Mutating a minibinder against a DinB superfamily protein

The starting design is a 70-residue minibinder that lays two helices against a DinB superfamily protein from Bacteroidota. All structures and binding outcomes here are computed predictions, and none comes from an experiment.

Target: MIAENVSEIIIRDLEKLKTEISLFKVEENIWKVKATVTNSAGNLTLHLCGNLQHFIGAVLGGSGYIRNREMEFTLKNIPRTELLEEIERTIQAVSTGLNSITDGELYIDYPLEKNGKKSSKAFFLLHLVAHLNYHLGQVNYLRRILE

Starting design: SKEDKKAIKQLRQLFKMYVENGGTKYKLLIFQAFAKKILKKSKDKKTRKKARKLQRKAERIARKKKKKKK

The binder's first helix follows a target loop at Gly64 and Ile66. Its second helix runs from the target's acidic Glu82 and Glu86, across the hydrophobic Leu46, Leu75 and Ile78, to Asn68 and Met71. Every mutation is in the binder, and each variant is compared with the reference, the best design so far.

What happens with serine in place of Leu14 and glutamate in place of Ala33? The original residues rest against the target's Ile66 and Met71, respectively.

Prediction: The variant ranks about the same, so the starting design remains the reference. Ser14 only grazes Ile66, while Glu33 still meets Met71. The binder's Phe34 now reaches Ile66, perhaps making up for the missing leucine.

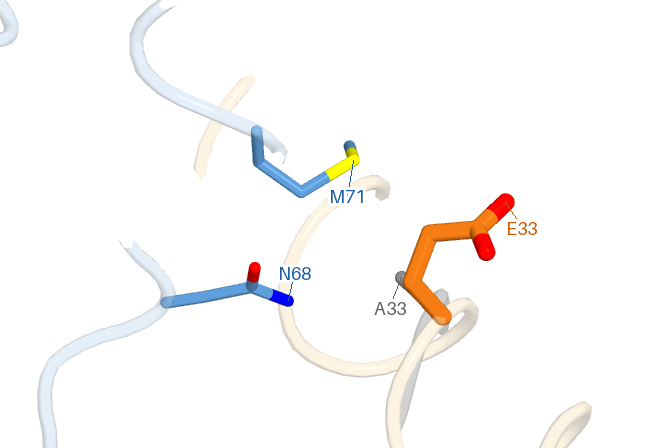
Glutamate in place of Ala33, with the old side chain gray, the new one orange, and the target's Asn68 and Met71 blue. Here and below, any dashes link polar atoms that lie close in one sampled model; the text goes by what most predictions agree on, which may be fewer bonds.

What about histidine in place of Tyr26 and isoleucine in place of Leu29? Tyr26 nestles among the target's Leu46, Leu75, Ile78 and Glu86, and Leu29 also touches Leu75.

Prediction: This ranks far worse and is set aside. No reliable placement emerges, so contacts cannot explain the result, though a smaller, more polar ring may suit that hydrophobic patch poorly.

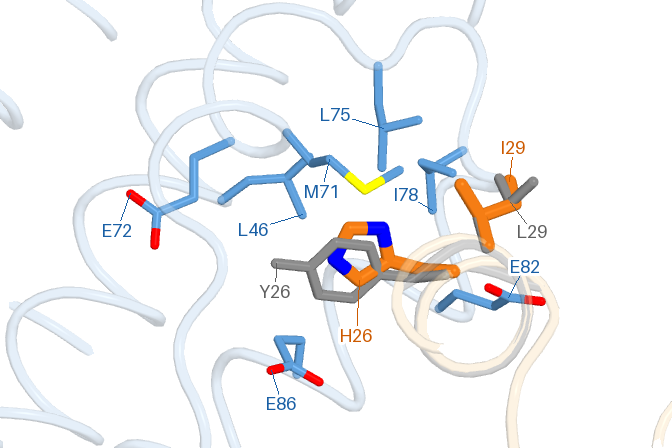
Histidine in place of Tyr26 and isoleucine in place of Leu29, overlaid on the reference pose near the target's Leu46, Leu75 and Ile78.

How would leucine in place of Met17, tryptophan in place of Tyr26 and lysine in place of Ile30 fare? On the target, Met17 touches Gly64, Tyr26 the hydrophobic patch, and Ile30 both Asn68 and Met71.

Prediction: The variant ranks far worse, and the reference stands. Its position on the target is uncertain. A bulkier ring or a charge near Met71 could be responsible.

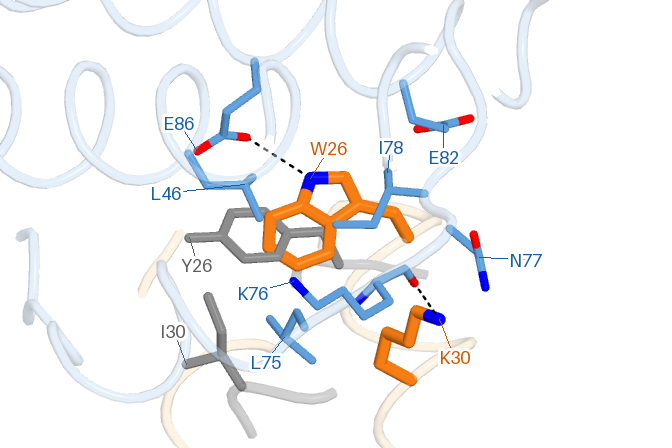
Tryptophan in place of Tyr26 and lysine in place of Ile30, with the target's Leu46, Leu75 and Ile78.

What follows from alanine in place of Leu14 and glutamine in place of Met17? The old side chains lie against the target's Ile66 and Gly64, respectively.

Prediction: The pair ranks far better and becomes the reference. Ala14 hardly reaches Ile66, but Gln17 lies along the target's Tyr65 and Ile66 and hydrogen bonds to the Ile66 backbone. The binder's Phe34 also meets Ile66, while its Lys25 loses contacts. An amide plausibly suits exposed loop backbone better than methionine does, although neither mutation is tested alone.

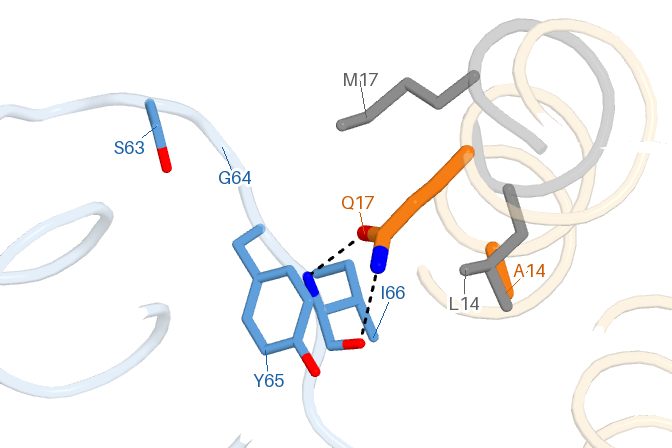
Glutamine in place of Met17 and alanine in place of Leu14, beside the target's Gly64, Tyr65 and Ile66.

What of phenylalanine in place of Tyr18 and histidine in place of Lys27? Tyr18 hydrogen bonds to the target's Ile66 backbone. Lys27 forms a salt bridge with the target's Glu86, close to its positive Arg89.

Prediction: This variant ranks better, and both mutations carry forward. Phe18 has no lasting target contact, His27 hydrogen bonds to Glu86, and the binder's Asn21 now touches Arg89. A mostly neutral histidine may ease repulsion from Arg89, but the gain belongs to the pair.

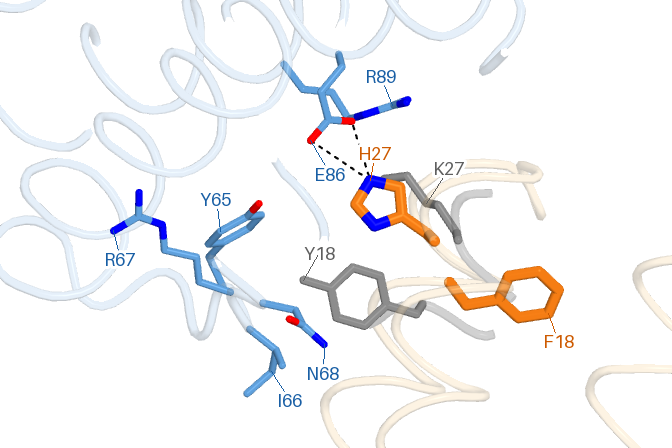
Histidine in place of Lys27 and phenylalanine in place of Tyr18, with the target's Ile66, Glu86 and Arg89.

Where do threonine in place of Gln10 and glutamate in place of Gln13 leave us? Gln10 brushes the target's Ile66, and Gln13 rests against it.

Prediction: The ranking is essentially unchanged, and neither mutation is kept. The new residues meet Ile66 much as the old ones did, suggesting that these contacts do not require an amide.

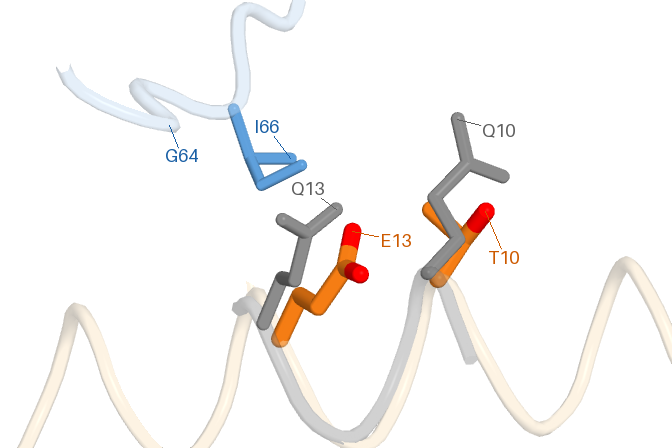
Glutamate in place of Gln13 and threonine in place of Gln10, near the target's Gly64 and Ile66.

What would you expect from serine in place of Gln13 and arginine in place of Tyr26? Gln13 touches the target's Ile66, and Tyr26 occupies the hydrophobic patch beside its Glu82 and Glu86.

Prediction: The variant ranks far worse and is dropped. Ser13 still touches Ile66. Arg26 reaches the patch and forms salt bridges with both glutamates, but approaches the target's Arg89, and the binder's Lys25 loses contacts. The bridges may not repay the cost of putting a charge among hydrophobic residues.

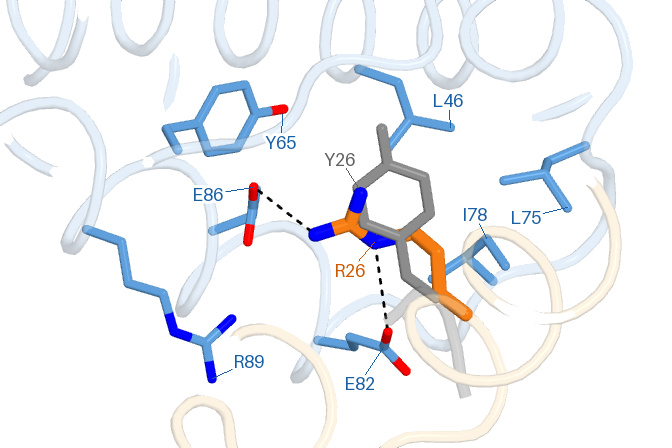
Arginine in place of Tyr26, among the target's Leu46, Leu75, Glu82, Glu86 and Arg89.

How about lysine in place of His27 and lysine in place of Phe34? His27 hydrogen bonds to the target's Glu86, and Phe34 leans on its Ile66.

Prediction: It ranks about level with the reference, which stays. Lys27 regains the Glu86 salt bridge, again near the target's Arg89, and Lys34 still touches Ile66. That lysine can return here cautions against crediting histidine alone for the earlier gain.

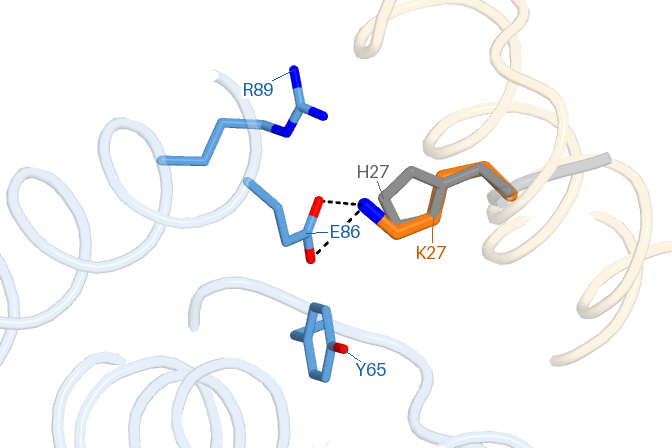
Lysine in place of His27, near the target's Glu86 and Arg89.

What comes of leucine in place of Lys25, leucine in place of Ile30 and aspartate in place of Ala33? Lys25 touches the target's Ile78 and hydrogen bonds to its Asn77 backbone. Ile30 and Ala33 meet the target's Asn68 and Met71, respectively.

Prediction: Together they rank worse and are not adopted. Leu25 keeps Ile78 but loses the Asn77 bond, Leu30 touches Asn68 and Met71, and Asp33 hydrogen bonds to Asn68. The binder's Phe34 leaves the target's Ile66. The losses may outweigh the gains, even with a new salt bridge from the binder's Lys69 to the target's Glu85.

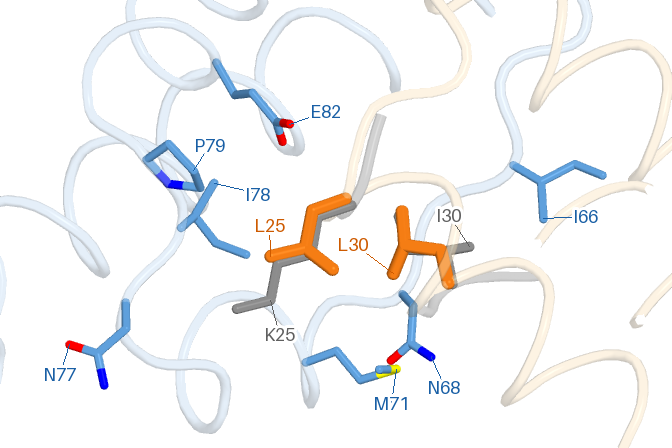
Leucine in place of both Lys25 and Ile30, with the target's Asn68, Met71, Asn77 and Ile78.

And tryptophan in place of Asn21, with tyrosine in place of His27? Asn21 lies against the target's Arg89, while His27 bonds to its Glu86.

Prediction: This pair ranks far worse, leaving the reference in place. Trp21 still meets Arg89, and Tyr27 keeps the Glu86 hydrogen bond while reaching the target's Tyr65. The contacts do not explain the drop.

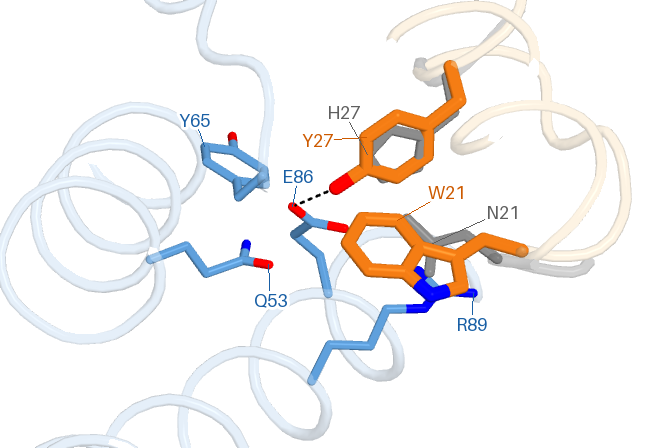
Tyrosine in place of His27 and tryptophan in place of Asn21, with the target's Tyr65, Glu86 and Arg89.

What happens with leucine in place of Tyr26 and valine in place of Ile30? Tyr26 sits in the hydrophobic patch, its backbone bonded to the target's Glu82, and Ile30 touches the target's Asn68.

Prediction: Ranking far worse, the variant is discarded. Leu26 loses the Glu82 bond and the target's Leu75, Val30 moves to the target's Met71 and Leu75, and the whole binder shifts. Hydrophobicity alone may be insufficient at position 26.

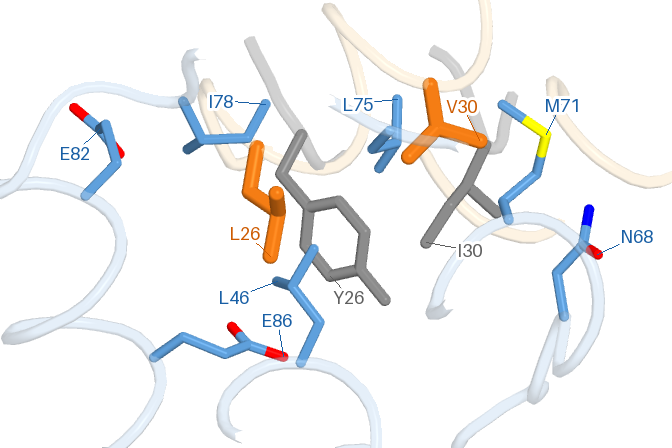
Leucine in place of Tyr26 and valine in place of Ile30, with the target's Leu46, Met71 and Leu75.

How do proline in place of Lys25, phenylalanine in place of Tyr26 and leucine in place of Phe34 compare? On the target, Lys25 engages Asn77, Ile78 and Glu82, Tyr26 the hydrophobic patch and Glu82, and Phe34 touches Ile66.

Prediction: They rank far worse, and none is kept. Pro25 only skims Glu82, Phe26 loses Ile78 and its backbone bond to Glu82, and Leu34 makes no consistent contact. Proline has no backbone NH to offer a carboxylate, so the missing tyrosine hydroxyl need not be the cause.

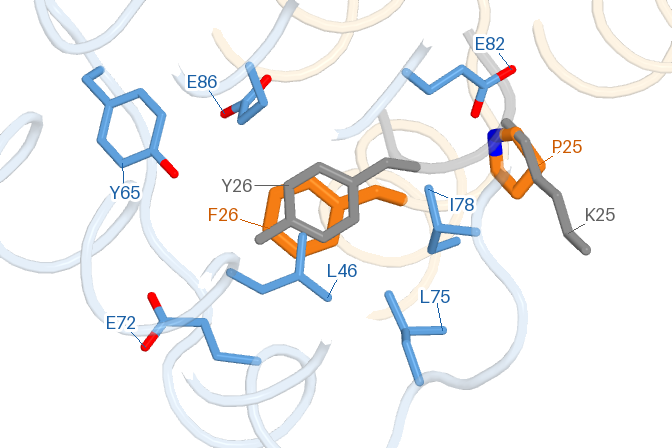
Phenylalanine in place of Tyr26 and proline in place of Lys25, near the target's Leu75, Ile78 and Glu82.

What about arginine in place of Lys9, serine in place of Asn21 and lysine in place of Gly23? Of these, only Asn21 steadily touches the target, at Arg89.

Prediction: The variant ranks much the same, so the reference holds. Ser21 hydrogen bonds to Arg89 through its own backbone. Arg9 and Lys23 find no steady partner, which probably explains the lack of effect.

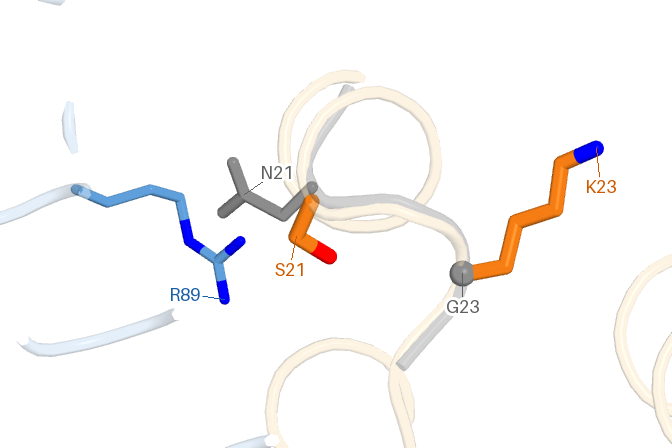
Serine in place of Asn21 and lysine in place of Gly23, with the target's Arg89.

What would tryptophan in place of Gln10 and phenylalanine in place of Ala33 do? Gln10 grazes the target's Ile66, and Ala33 sits against its Met71.

Prediction: The combination ranks far worse and goes no further. It cannot be placed on the target with confidence. The large rings might crowd the interface, but there are no contacts to confirm this.

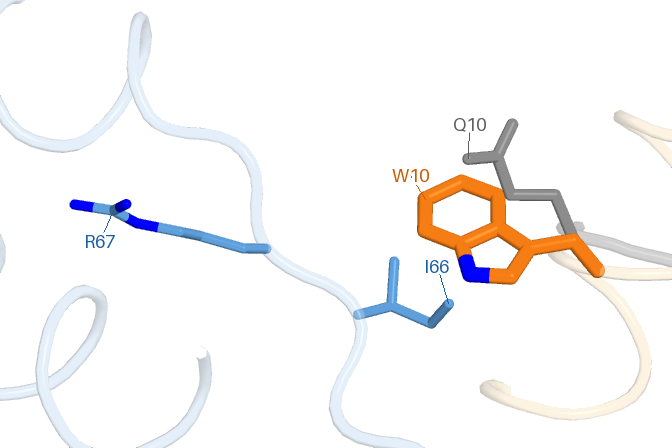
Tryptophan in place of Gln10, overlaid on the reference pose near the target's Ile66 and Arg67.

What of histidine in place of Gln10 and serine in place of Asn21? Gln10 lies at the edge of the target's Ile66, and Asn21 against its Arg89.

Prediction: This ranks far worse and is also dropped, with no dependable pose to inspect. Because Ser21 is tolerated in an earlier variant, suspicion falls on His10.

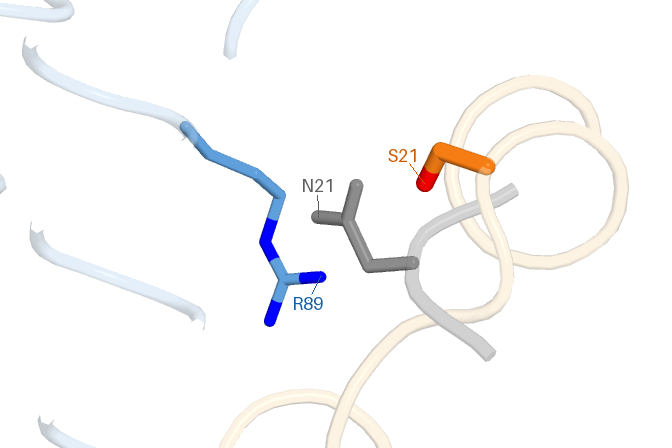
Serine in place of Asn21, overlaid on the reference pose beside the target's Arg89.

Where would you rank glutamate in place of Gln17, methionine in place of Leu29 and glutamate in place of Ala33? On the target, Gln17 engages Tyr65 and Ile66, Leu29 touches Leu75, and Ala33 touches Met71.

Prediction: The variant ranks far worse than the reference, which is retained. Met29 and Glu33 keep the same partners. Glu17 hydrogen bonds to the Tyr65 and Ile66 backbone but no longer nestles against Ile66. Since Glu33 appears earlier without a net penalty, the cost may lie in shielding the charge of Glu17 from water, though Met29 could contribute.

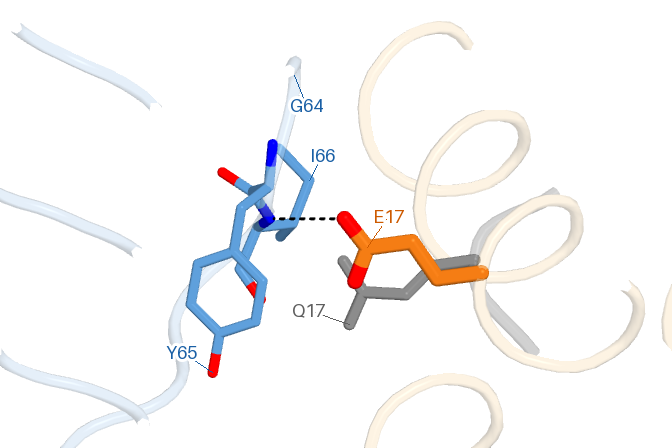
Glutamate in place of Gln17, beside the target's Gly64, Tyr65 and Ile66.

How do arginine in place of Lys9, serine in place of Asn21 and leucine in place of Ile30 fare? Lys9 has no regular partner, Asn21 meets the target's Arg89, and Ile30 its Asn68.

Prediction: This ranks better and becomes the reference. Arg9 remains free, Ser21 just brushes Arg89, Leu30 keeps Asn68, and the binder's His27 settles against the target's Glu86. Arg9 and Ser21 make little difference alongside Lys23, so leucine's shape is the likeliest contributor. It is not tested alone, however, and also appears in a variant that ranks worse.

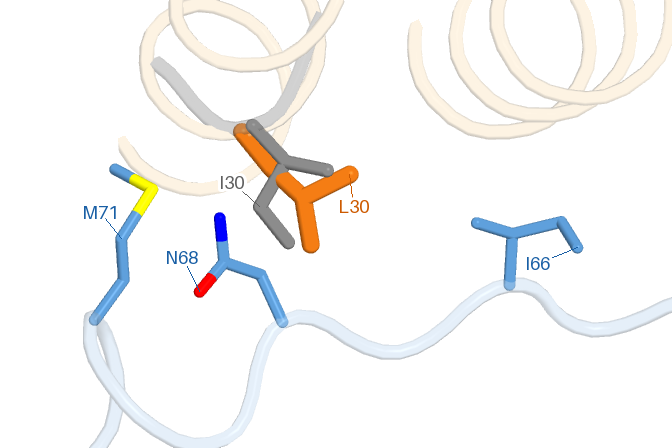
Leucine in place of Ile30, with the target's Ile66, Asn68 and Met71.

What follows from aspartate in place of Thr24 and methionine in place of Leu30? Thr24, in the loop between the binder's helices, touches the target's Glu82, and Leu30 touches the target's Asn68.

Prediction: The pair ranks about the same and is not carried forward. Met30 moves to the target's Arg67. Asp24 forms a salt bridge with the target's Arg89 but lies near its Glu82, Glu85 and Glu86, so attraction and repulsion may cancel.

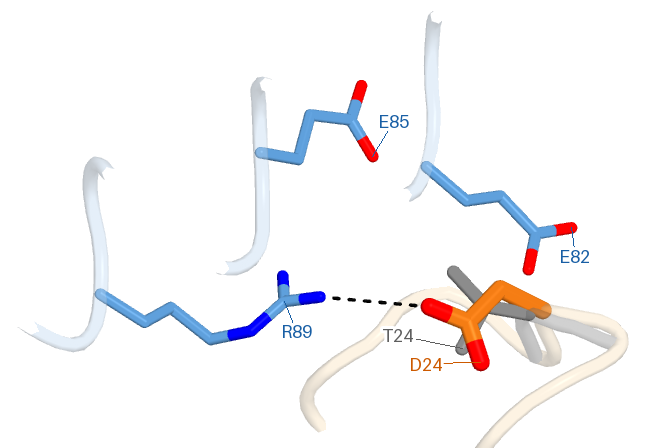
Aspartate in place of Thr24, near the target's Glu82, Glu85 and Arg89.

What happens with glutamate in place of Lys25 and tyrosine in place of Leu30? Lys25 bonds to the target's Asn77 and Glu82 and lies along its Ile78 and Pro79. Leu30 meets the target's Asn68.

Prediction: The variant ranks far worse, and the reference stays. Tyr30 adds hydrogen bonds to the target's backbone at Ile66 and Asn68. Glu25 keeps only its backbone bond to Glu82 and brings a like charge close to it. That repulsion and the lost lysine contacts plausibly outweigh anything tyrosine adds.

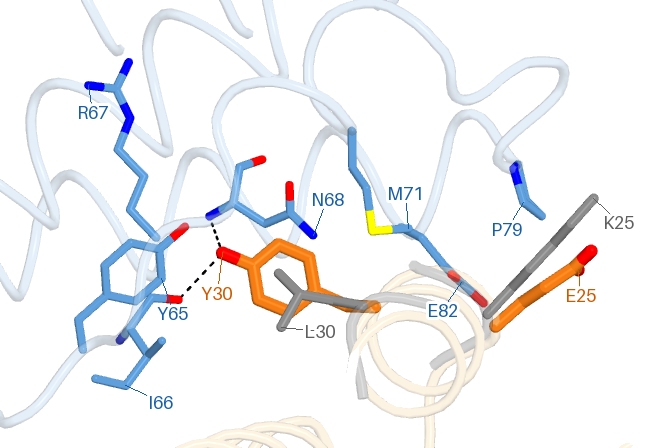
Tyrosine in place of Leu30 and glutamate in place of Lys25, with the target's Ile66, Asn68, Pro79 and Glu82.

The best design overall carries Arg9, Ala14, Gln17, Phe18, Ser21, His27 and Leu30. It ranks far better than the start, and its interface is predicted with confidence.

Final design: SKEDKKAIRQLRQAFKQFVESGGTKYHLLLFQAFAKKILKKSKDKKTRKKARKLQRKAERIARKKKKKKK

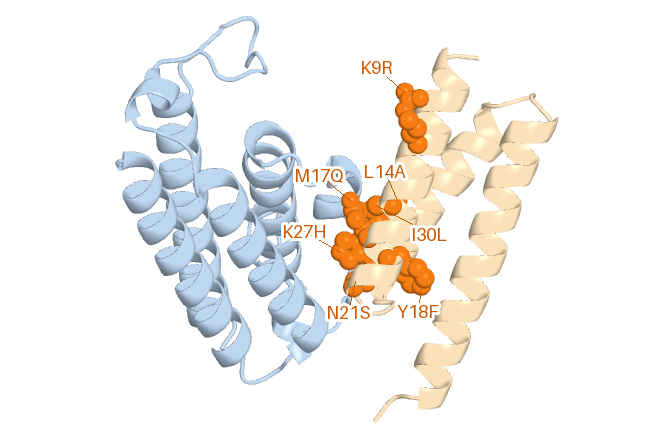
The final complex, with the target pale blue, the binder pale orange, and side chains that differ from the start as orange spheres.

What, then, does this target want? Since the mutations come in groups, each lesson is an inference. Along the target's loop from Gly64 to Ile66, the predictions favor neutral side chains that hydrogen bond to backbone, especially the binder's Gln17, paired with a small Ala14. The binder's Gln10, Gln13 and Phe34 help surround Ile66.

On the binder's second helix, they favor Tyr26 in the target's patch of Leu46, Leu75 and Ile78, and every variant replacing it ranks far worse. They also favor Lys25 reaching the target's Asn77, with the backbone at binder positions 25 and 26 bonding to the target's Glu82. Histidine or lysine at 27 suits the target's Glu86, while the modest hydrophobic side chains of Leu29, Leu30 and Ala33 cover its Leu75, Asn68 and Met71.

The predictions disfavor variants with acidic residues at binder positions 17 or 25, proline at 25, rings at 10, or large aromatics at 21 and 27 together. Extra hydrogen bonds and salt bridges do not by themselves improve predicted binding, particularly when they come at the expense of the existing fit.